The target is a Bacillota protein annotated as "NTP pyrophosphohydrolases including oxidative damage repair enzymes".

Target sequence: MELWDGYNENEEKIGVDIVRGEKISKGILHAVVDVIVYHEDGTFLLMQRDWNKPNKPGLWEAGASGNVVKGEEFLDAAKRELFEETGIKANNLELIYTIKKVEKNTFYKMYTCRCNIKKDSIILQDGETIDYKWVTKNELINLIDSDNFVSPDKSKLLQFIEVL

Starting minibinder sequence: QTYLFYLNTSARVVAAHFLAKNGGNKEDVRVAKKGLERLRKMAKENPDADFEVKEEDEEDFGKDGVEFLKALKKAQKEVKEAMAAAQ

Here is the predicted structure of the unmutated complex.
């Protein structure tokens, strides 16, 4: 049984536990972390979700994502999920956006991770990730608009990647 | 080049924060892109140069835009210091 902290819309803990998989009361949010991995050579890491996952099976996402568990700080959760899903040990995560989806009882903390790792050193997590690839900025932009890609906010991701 | 990569990445984050704080309308986007272009061009042409914020920048960038430019200057300084410490 996995527990999450409940937050209000101002990202403040409210002393309520959320049991994963159970209905969440209106006005209570849980936190998800999302980490965009950007290599020194200008490419981005994409990970393919396992076909057995209940949500968005087989779709691609930029880097890693996962739920923040009870008692965990957002940055620590981001580092843990990144390591578990990709094998990357991050030492420089920077928060870029917070995306609130009140109607889904969720807010996302979107981080970026800069790296210079060997590109074939990715370690897949059984049951979570089944493939990876490194793509150029233009390839990522094209994929973001497709039905094969998932992100907390595609518009914000495009702004960060393409506009800025 | 490692410096330009880290600088560009840090500058992009600073710009994203500026847009989030200020609402992200078309004028904010214009200011963000202009500040980034200035930093990127300067860093390419003279990597050793320090990014400068001028008194007259308020006329084109506004007060919030000048604060954004100062944040870019700080980010450049921090990247240079981090790169120097790693050597």
């Amino acid at each position: 049984m996995e527990l999450w902290d409940g937050y209000n819309e101002n990202e403040e803990k409210i002393g309520v536990d959320i049991v994963r998989g159970e209905k969440i009361s209106k006005g209570i949010l849980h936190a998800v972390v999302d980490v965009i991995v950007y290599h020194e050579d200008g490419t981005f890491l994409l990970m393919q979700r396992d076909w057995n996952k209940p949500n968005k099976p087989g779709l691609w996402e930029a880097g890693a994502s996962g739920n923040v568990v009870k008692g965990e700080e957002f940055l620590d959760a981001a580092k843990r999920e990144l390591f578990e899903e990709t094998g990357i040990k991050a030492n420089n995560l920077e928060l870029i956006y917070t995306i609130k989806k009140v109607e889904k009882n969720t807010f996302y903390k979107m981080y970026t991770c800069r790296c210079n790792i060997k590109k074939d050193s990715i370690i897949l997590q059984d049951g979570e990730t089944i493939d990876y690839k490194w793509v150029t900025k233009n390839e990522l932009i094209n994929l973001i608009d497709s039905d094969n890609f998932v992100s907390p906010d595609k518009s914000k991701l495009l702004q960060f990647i393409e506009v800025l | 080049q490692t410096y330009l990569f880290y600088l560009n990445t840090s500058a992009r984050v600073v710009a994203a924060h500026f847009l989030a704080k200020n609402g992200g309308n078309k004028e904010d986007v214009r200011v963000a892109k202009k500040g980034l272009e200035r930093l990127r061009k300067m860093a390419k042409e003279n990597p050793d140069a320090d990014f400068e914020v001028k008194e007259e920048d308020e006329e084109d960038f506004g007060k919030d835009g000048v604060e954004f430019l100062k944040a870019l200057k700080k980010a450049q300084k921090e990247v240079k210091e981090a790169m120097a410490a790693a050597q």

All structures and binding outcomes described here are computed predictions, with no experimental measurements behind them.

The starting design serves as the first template, and the first edit is p.Tyr6Ala, in binder helix 1, where the tyrosine rests against target Glu40 and Arg114. The edit is expected to reduce affinity sharply. The variant cannot be placed reliably on the target, so its contacts are unknown, but a methyl group probably cannot cover the surface that the ring does. Tyr6 stays.

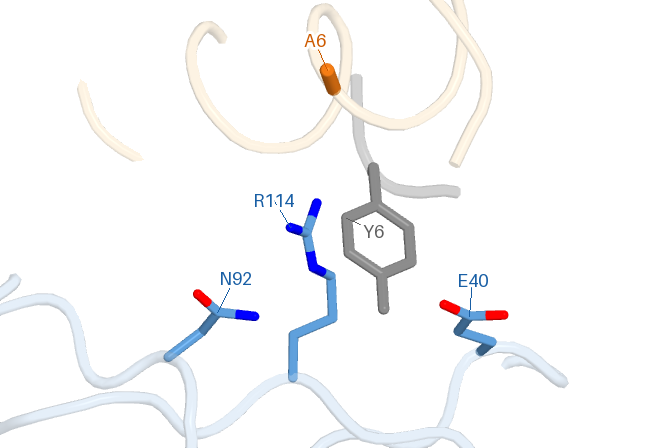
Binder edit p.Tyr6Ala, with the old side chain in gray, the new one in orange, and target Glu40, Asn92 and Arg114 in blue. Throughout, dashed lines are the polar contacts of just the one model drawn; the discussion ignores those that don't recur across predictions.

Two turns along the helix, p.Val13Thr alters a valine that touches target Glu94 and Phe160. This is computed to be strongly unfavorable, and no dependable binding geometry emerges. Threonine has nearly the shape of valine, so the likely cost is a polar hydroxyl where a methyl group suits the site better.

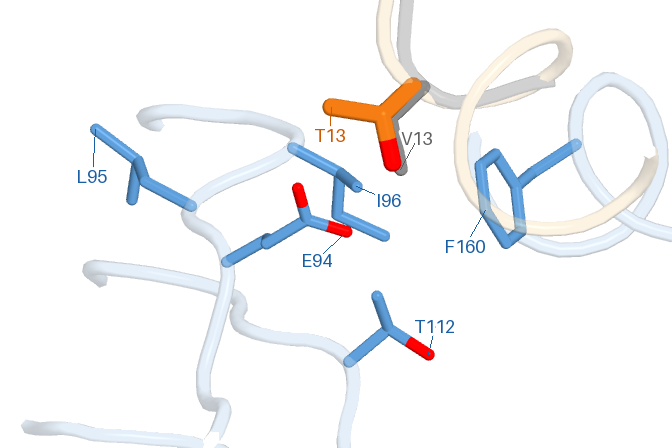
The p.Val13Thr variant laid onto the template's pose, near target Glu94, Ile96 and Phe160.

The edit p.Ala15Leu enlarges a helix 1 residue that lies against target Leu164. It is expected to reduce affinity greatly. The variant's position on the target is uncertain. Although leucine is hydrophobic like its neighbor, the gap may be too narrow for it.

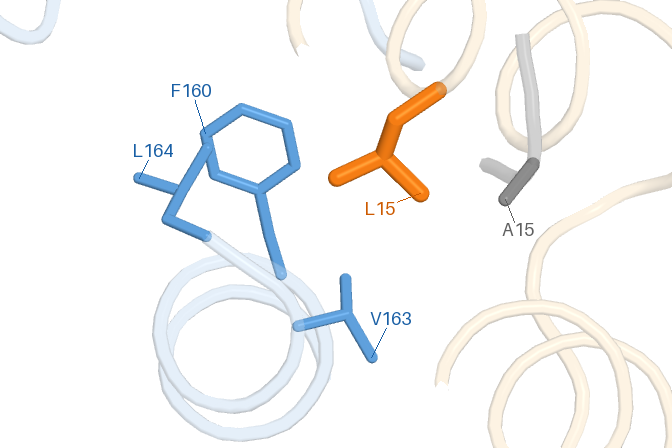
Binder edit p.Ala15Leu beside target Phe160, Val163 and Leu164.

Near the start of helix 1, p.Phe5Met replaces a ring that contacts target Tyr38, His39, Glu40 and Arg114. The step is computed to be highly unfavorable and yields no trustworthy model of the complex. Methionine keeps the nonpolar character, which suggests that the flat, rigid shape of phenylalanine matters too.

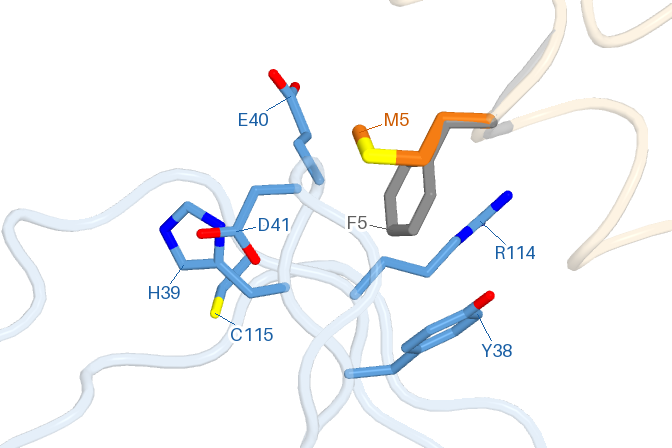
The p.Phe5Met variant superimposed on the template's pose, with target Tyr38, His39, Glu40 and Arg114.

Next, p.His17Asn changes a helix 1 histidine that hydrogen bonds to the backbone of target Leu95 and leans on Ile96. This is expected to reduce affinity substantially, and the bound arrangement is left unresolved. Asparagine can also form hydrogen bonds, but it may lack the reach and packing surface of the imidazole. The starting design remains the template.

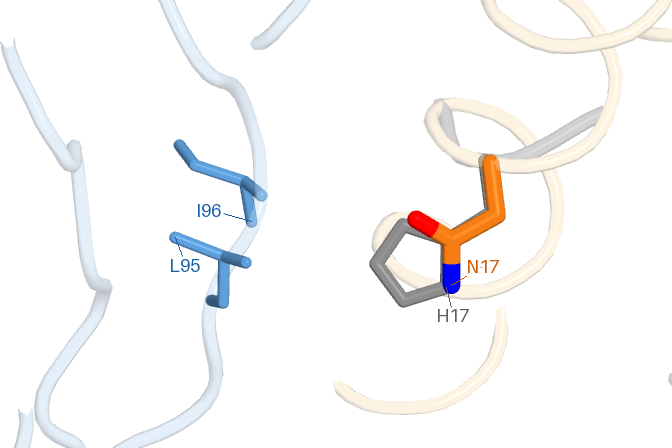
The p.His17Asn variant overlaid on the template's pose, next to target Leu95 and Ile96.

The edit p.Arg12Ala shortens a helix 1 arginine that contacts target Phe160 and Leu164, hydrogen bonds to their backbones, and sits near the positive charge of target Lys137. It is expected to enhance affinity greatly. Ala12 now nestles against target Val163 and Leu164, and nearby contacts shift. Binder Ala15 and Leu36 gain contact with target Val163, and binder Ala20 with target Tyr97, while binder Ala15 and Leu19 leave target Leu164 and binder Ala16 leaves target Phe160. Relief of charge repulsion and crowding plausibly outweighs the lost hydrogen bonds, although this step cannot separate the two effects. The variant becomes the template.

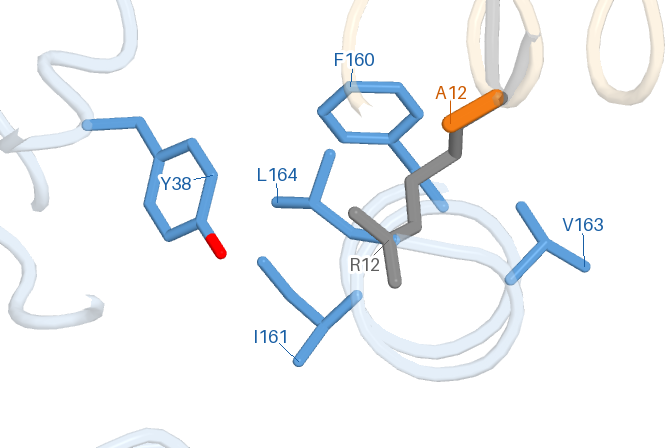
Binder edit p.Arg12Ala among target Tyr38, Phe160, Val163 and Leu164.

On this template, p.Ala16Glu puts an acid in place of a helix 1 alanine that touches target Tyr97. The result is computed to be strongly unfavorable. Glu16 reaches target Ile96, Gln159 and Phe160, hydrogen bonding to Gln159 and the Phe160 backbone. Binder Tyr6 also gains a backbone hydrogen bond with target Arg114, and binder Ala12 meets target Phe160. However, binder Ala15, His17 and Ala20 lose their packing against target Val163, Ile96 and Tyr97, respectively. A long, charged side chain in these largely nonpolar surroundings probably pays to shed water and disturbs its neighbors' fit. Ala16 is kept.

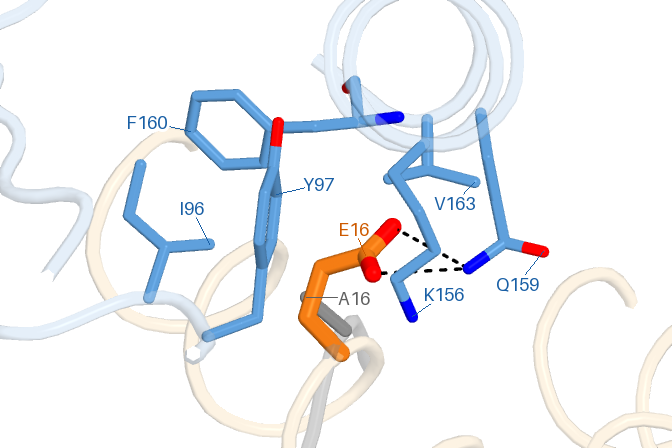
Binder edit p.Ala16Glu with target Ile96, Tyr97, Gln159 and Phe160.

The following step applies p.His17Asn to the Ala12 template, where the histidine still bonds to the backbone of target Leu95 and touches Ile96. The edit is expected to reduce affinity. Asn17 bonds to the Ile96 backbone instead and no longer packs against that residue. Binder Tyr6 gains a backbone hydrogen bond with target Arg114, while binder Ala15 loses target Val163. The agreement between the two backgrounds suggests that histidine's value lies in bonding and packing at once.

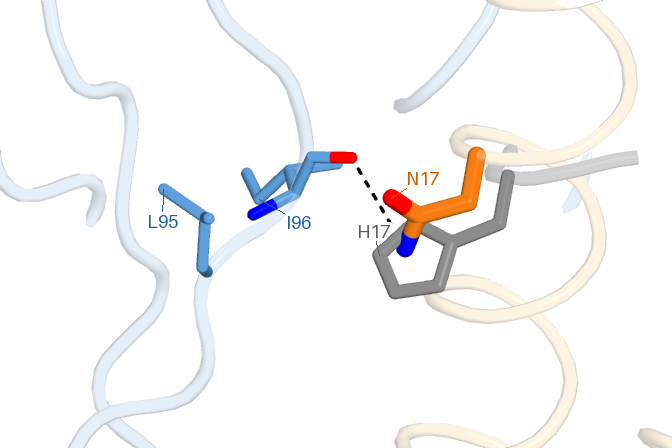
Binder edit p.His17Asn beside target Leu95 and Ile96.

With p.Phe5Ile, a branched aliphatic group replaces the ring spanning target Tyr38, His39, Glu40 and Arg114. This is computed to be very unfavorable. Ile5 retains only Glu40, so, as with methionine, hydrophobicity alone seems insufficient.

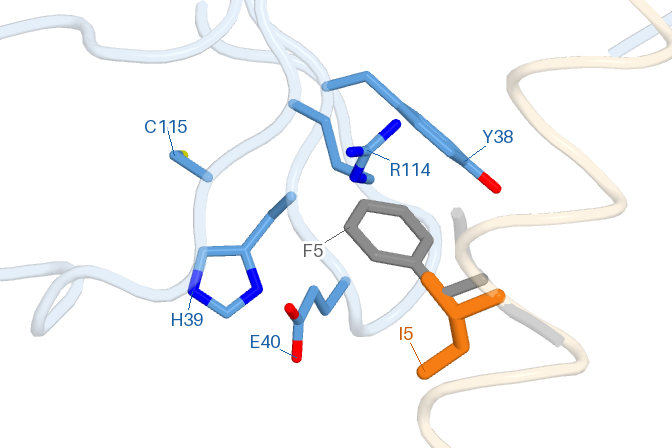
Binder edit p.Phe5Ile facing target Tyr38, His39, Glu40 and Arg114.

The edit p.Phe5Lys exchanges the same ring, whose partners include the acidic target Glu40, for a positive side chain. It is expected to reduce affinity markedly. Lys5 touches Glu40 and forms a salt bridge with it, but loses target Tyr38, His39 and Arg114. An ion pair apparently cannot repay the loss of broad aromatic packing, and Phe5 stays.

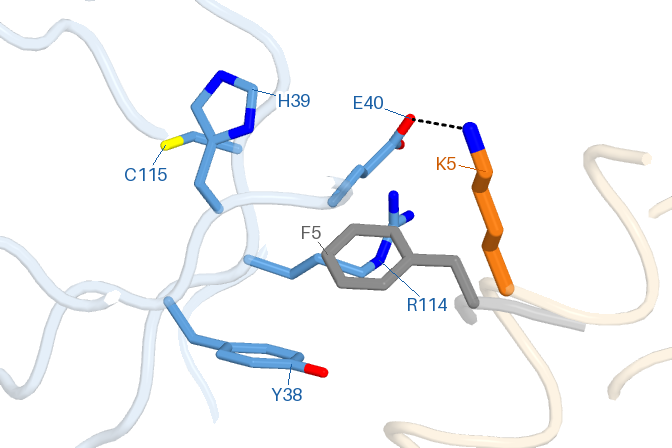
Binder edit p.Phe5Lys near target Tyr38, His39, Glu40 and Arg114.

One helical turn away, p.Thr9His replaces a threonine in contact with target Arg114 and Leu164. The step is computed to be favorable. His9 lies against the target strand residues Tyr38, Thr112, Cys113 and Arg114 and hydrogen bonds to Thr112. Binder Tyr6 gains a hydrogen bond to target Arg114, and binder Val13 and Ala16 reach target Ile96, though Val13 gives up target Phe160. The imidazole likely covers this strand surface better than threonine while offering a well-placed polar atom. The design with Ala12 and His9 becomes the template.

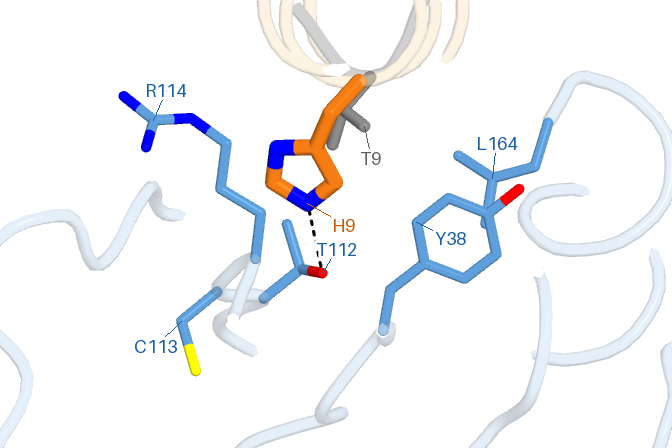
Binder edit p.Thr9His with target Tyr38, Thr112, Cys113, Arg114 and Leu164.

The edit p.Ala16Tyr introduces a large ring where the binder's alanine now touches target Ile96, Tyr97 and Phe160. It is expected to reduce affinity severely, and the variant finds no convincing placement. Taken with the glutamate result, this points to a size limit at position 16, even among aromatic neighbors. The template is unchanged.

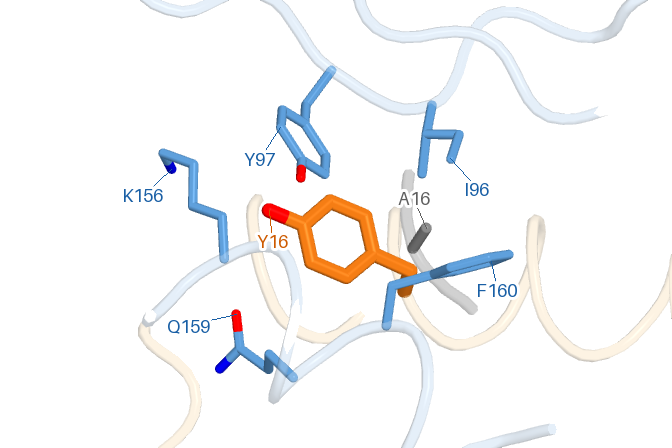
Binder edit p.Ala16Tyr among target Ile96, Tyr97, Gln159 and Phe160.

In binder helix 2, p.Lys33Arg replaces a lysine that forms a salt bridge with target Glu162. The edit is computed to be roughly neutral. Arg33 keeps the positive charge but only grazes Glu162, which suggests that this salt bridge contributes little. The template retains Lys33.

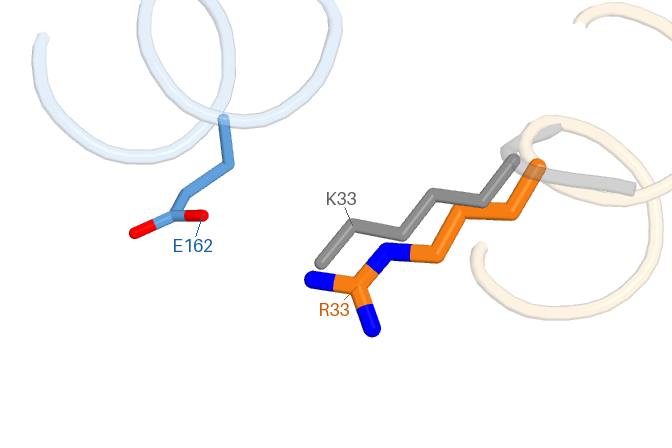
Binder edit p.Lys33Arg opposite target Glu162.

Back in helix 1, p.Phe5Glu substitutes an acid for the ring resting on target Tyr38, His39, Glu40 and Arg114. This is computed to be strongly unfavorable. Glu5 contacts only Glu40, bringing two negative charges together, and binder Tyr6 loses its hydrogen bond to target Arg114. Repulsion may add to the cost of losing the ring.

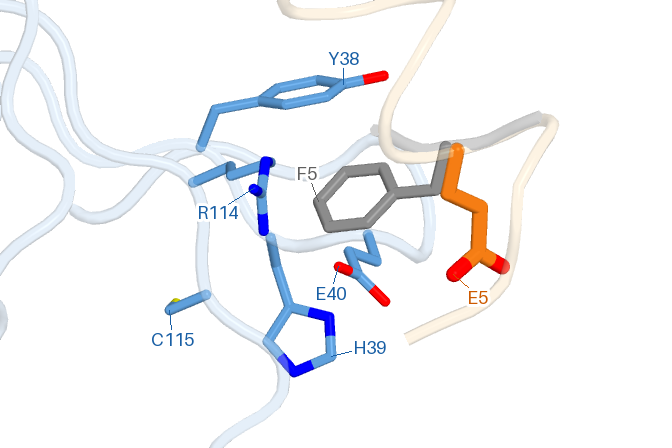
Binder edit p.Phe5Glu beside target Tyr38, His39, Glu40 and Arg114.

The edit p.Phe5Gln places a neutral amide at that site, where phenylalanine has the same target partners. It is expected to reduce affinity greatly. Gln5 touches only target Glu40, and the hydrogen bond from binder Tyr6 to target Arg114 is again lost, although binder His9 gains target Leu164. Because glutamine is uncharged, the missing ring is the likeliest cause shared by all the position 5 results.

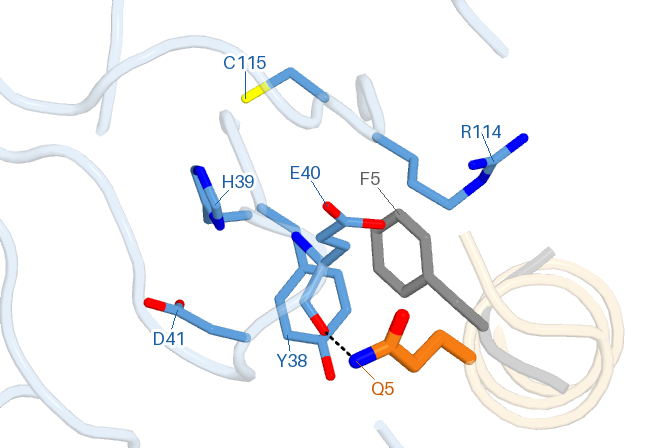
Binder edit p.Phe5Gln with target Tyr38, His39, Glu40 and Arg114.

With p.His9Lys, a flexible cation replaces the helix 1 histidine that bonds to target Thr112 and also contacts Tyr38, Cys113 and Arg114. The step is computed to be highly unfavorable. No reliable complex is predicted, so contacts cannot explain the result. Lysine may miss the ring's fit while bringing a positive charge near target Arg114. His9 is retained.

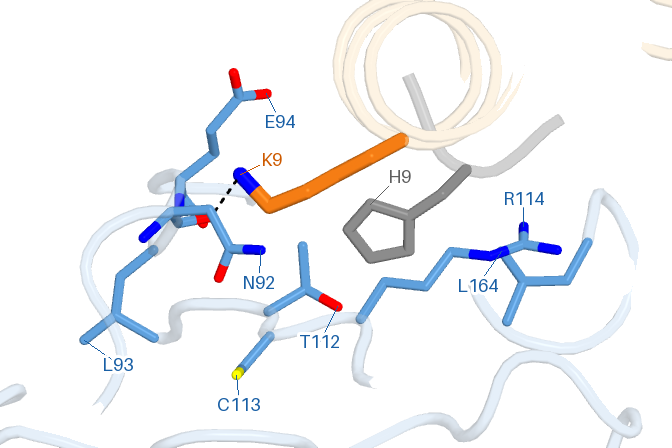
Binder edit p.His9Lys near target Glu94, Thr112, Cys113 and Arg114.

The best design of the series carries p.Thr9His and p.Arg12Ala. Together they are expected to enhance affinity greatly over the start, and the interface is predicted with confidence.

Final sequence: QTYLFYLNHSAAVVAAHFLAKNGGNKEDVRVAKKGLERLRKMAKENPDADFEVKEEDEEDFGKDGVEFLKALKKAQKEVKEAMAAAQ

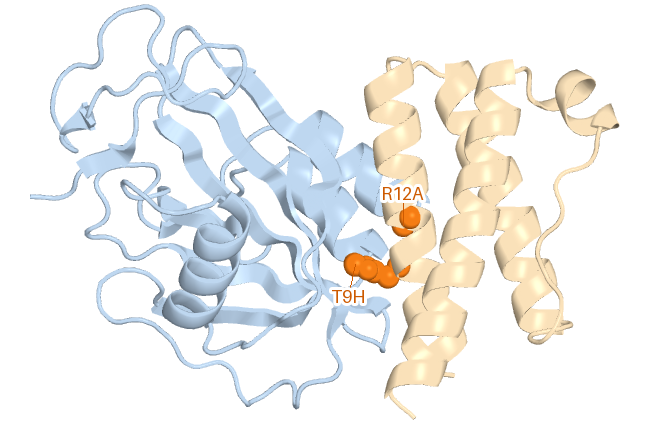
The whole final complex, with the target in pale blue, the binder in pale orange, and the altered side chains His9 and Ala12 as orange spheres.

For this target, the predictions favor an interface carried by binder helix 1, with rings at its near end. Phe5 covers target Tyr38, His39, Glu40 and Arg114, Tyr6 packs and hydrogen bonds with target Arg114, and His9 lies on the strands and bonds to target Thr112. Farther along, they favor nonpolar Val13 against target Glu94 and Ile96, and His17 for its bond to the target Leu95 backbone and its contact with Ile96. Small side chains suit the positions between: Ala12 and Ala15 by the target's C-terminal residues, and Ala16 against target Ile96, Tyr97 and Phe160. Position 33 in helix 2 accepts lysine or arginine about equally.

The predictions argue against removing the rings at binder positions 5, 6, 9 and 17, adding a hydroxyl at 13, enlarging 15 or 16, or placing a long cation at 12 near target Lys137. They also discourage trading close fit for an added salt bridge or hydrogen bond.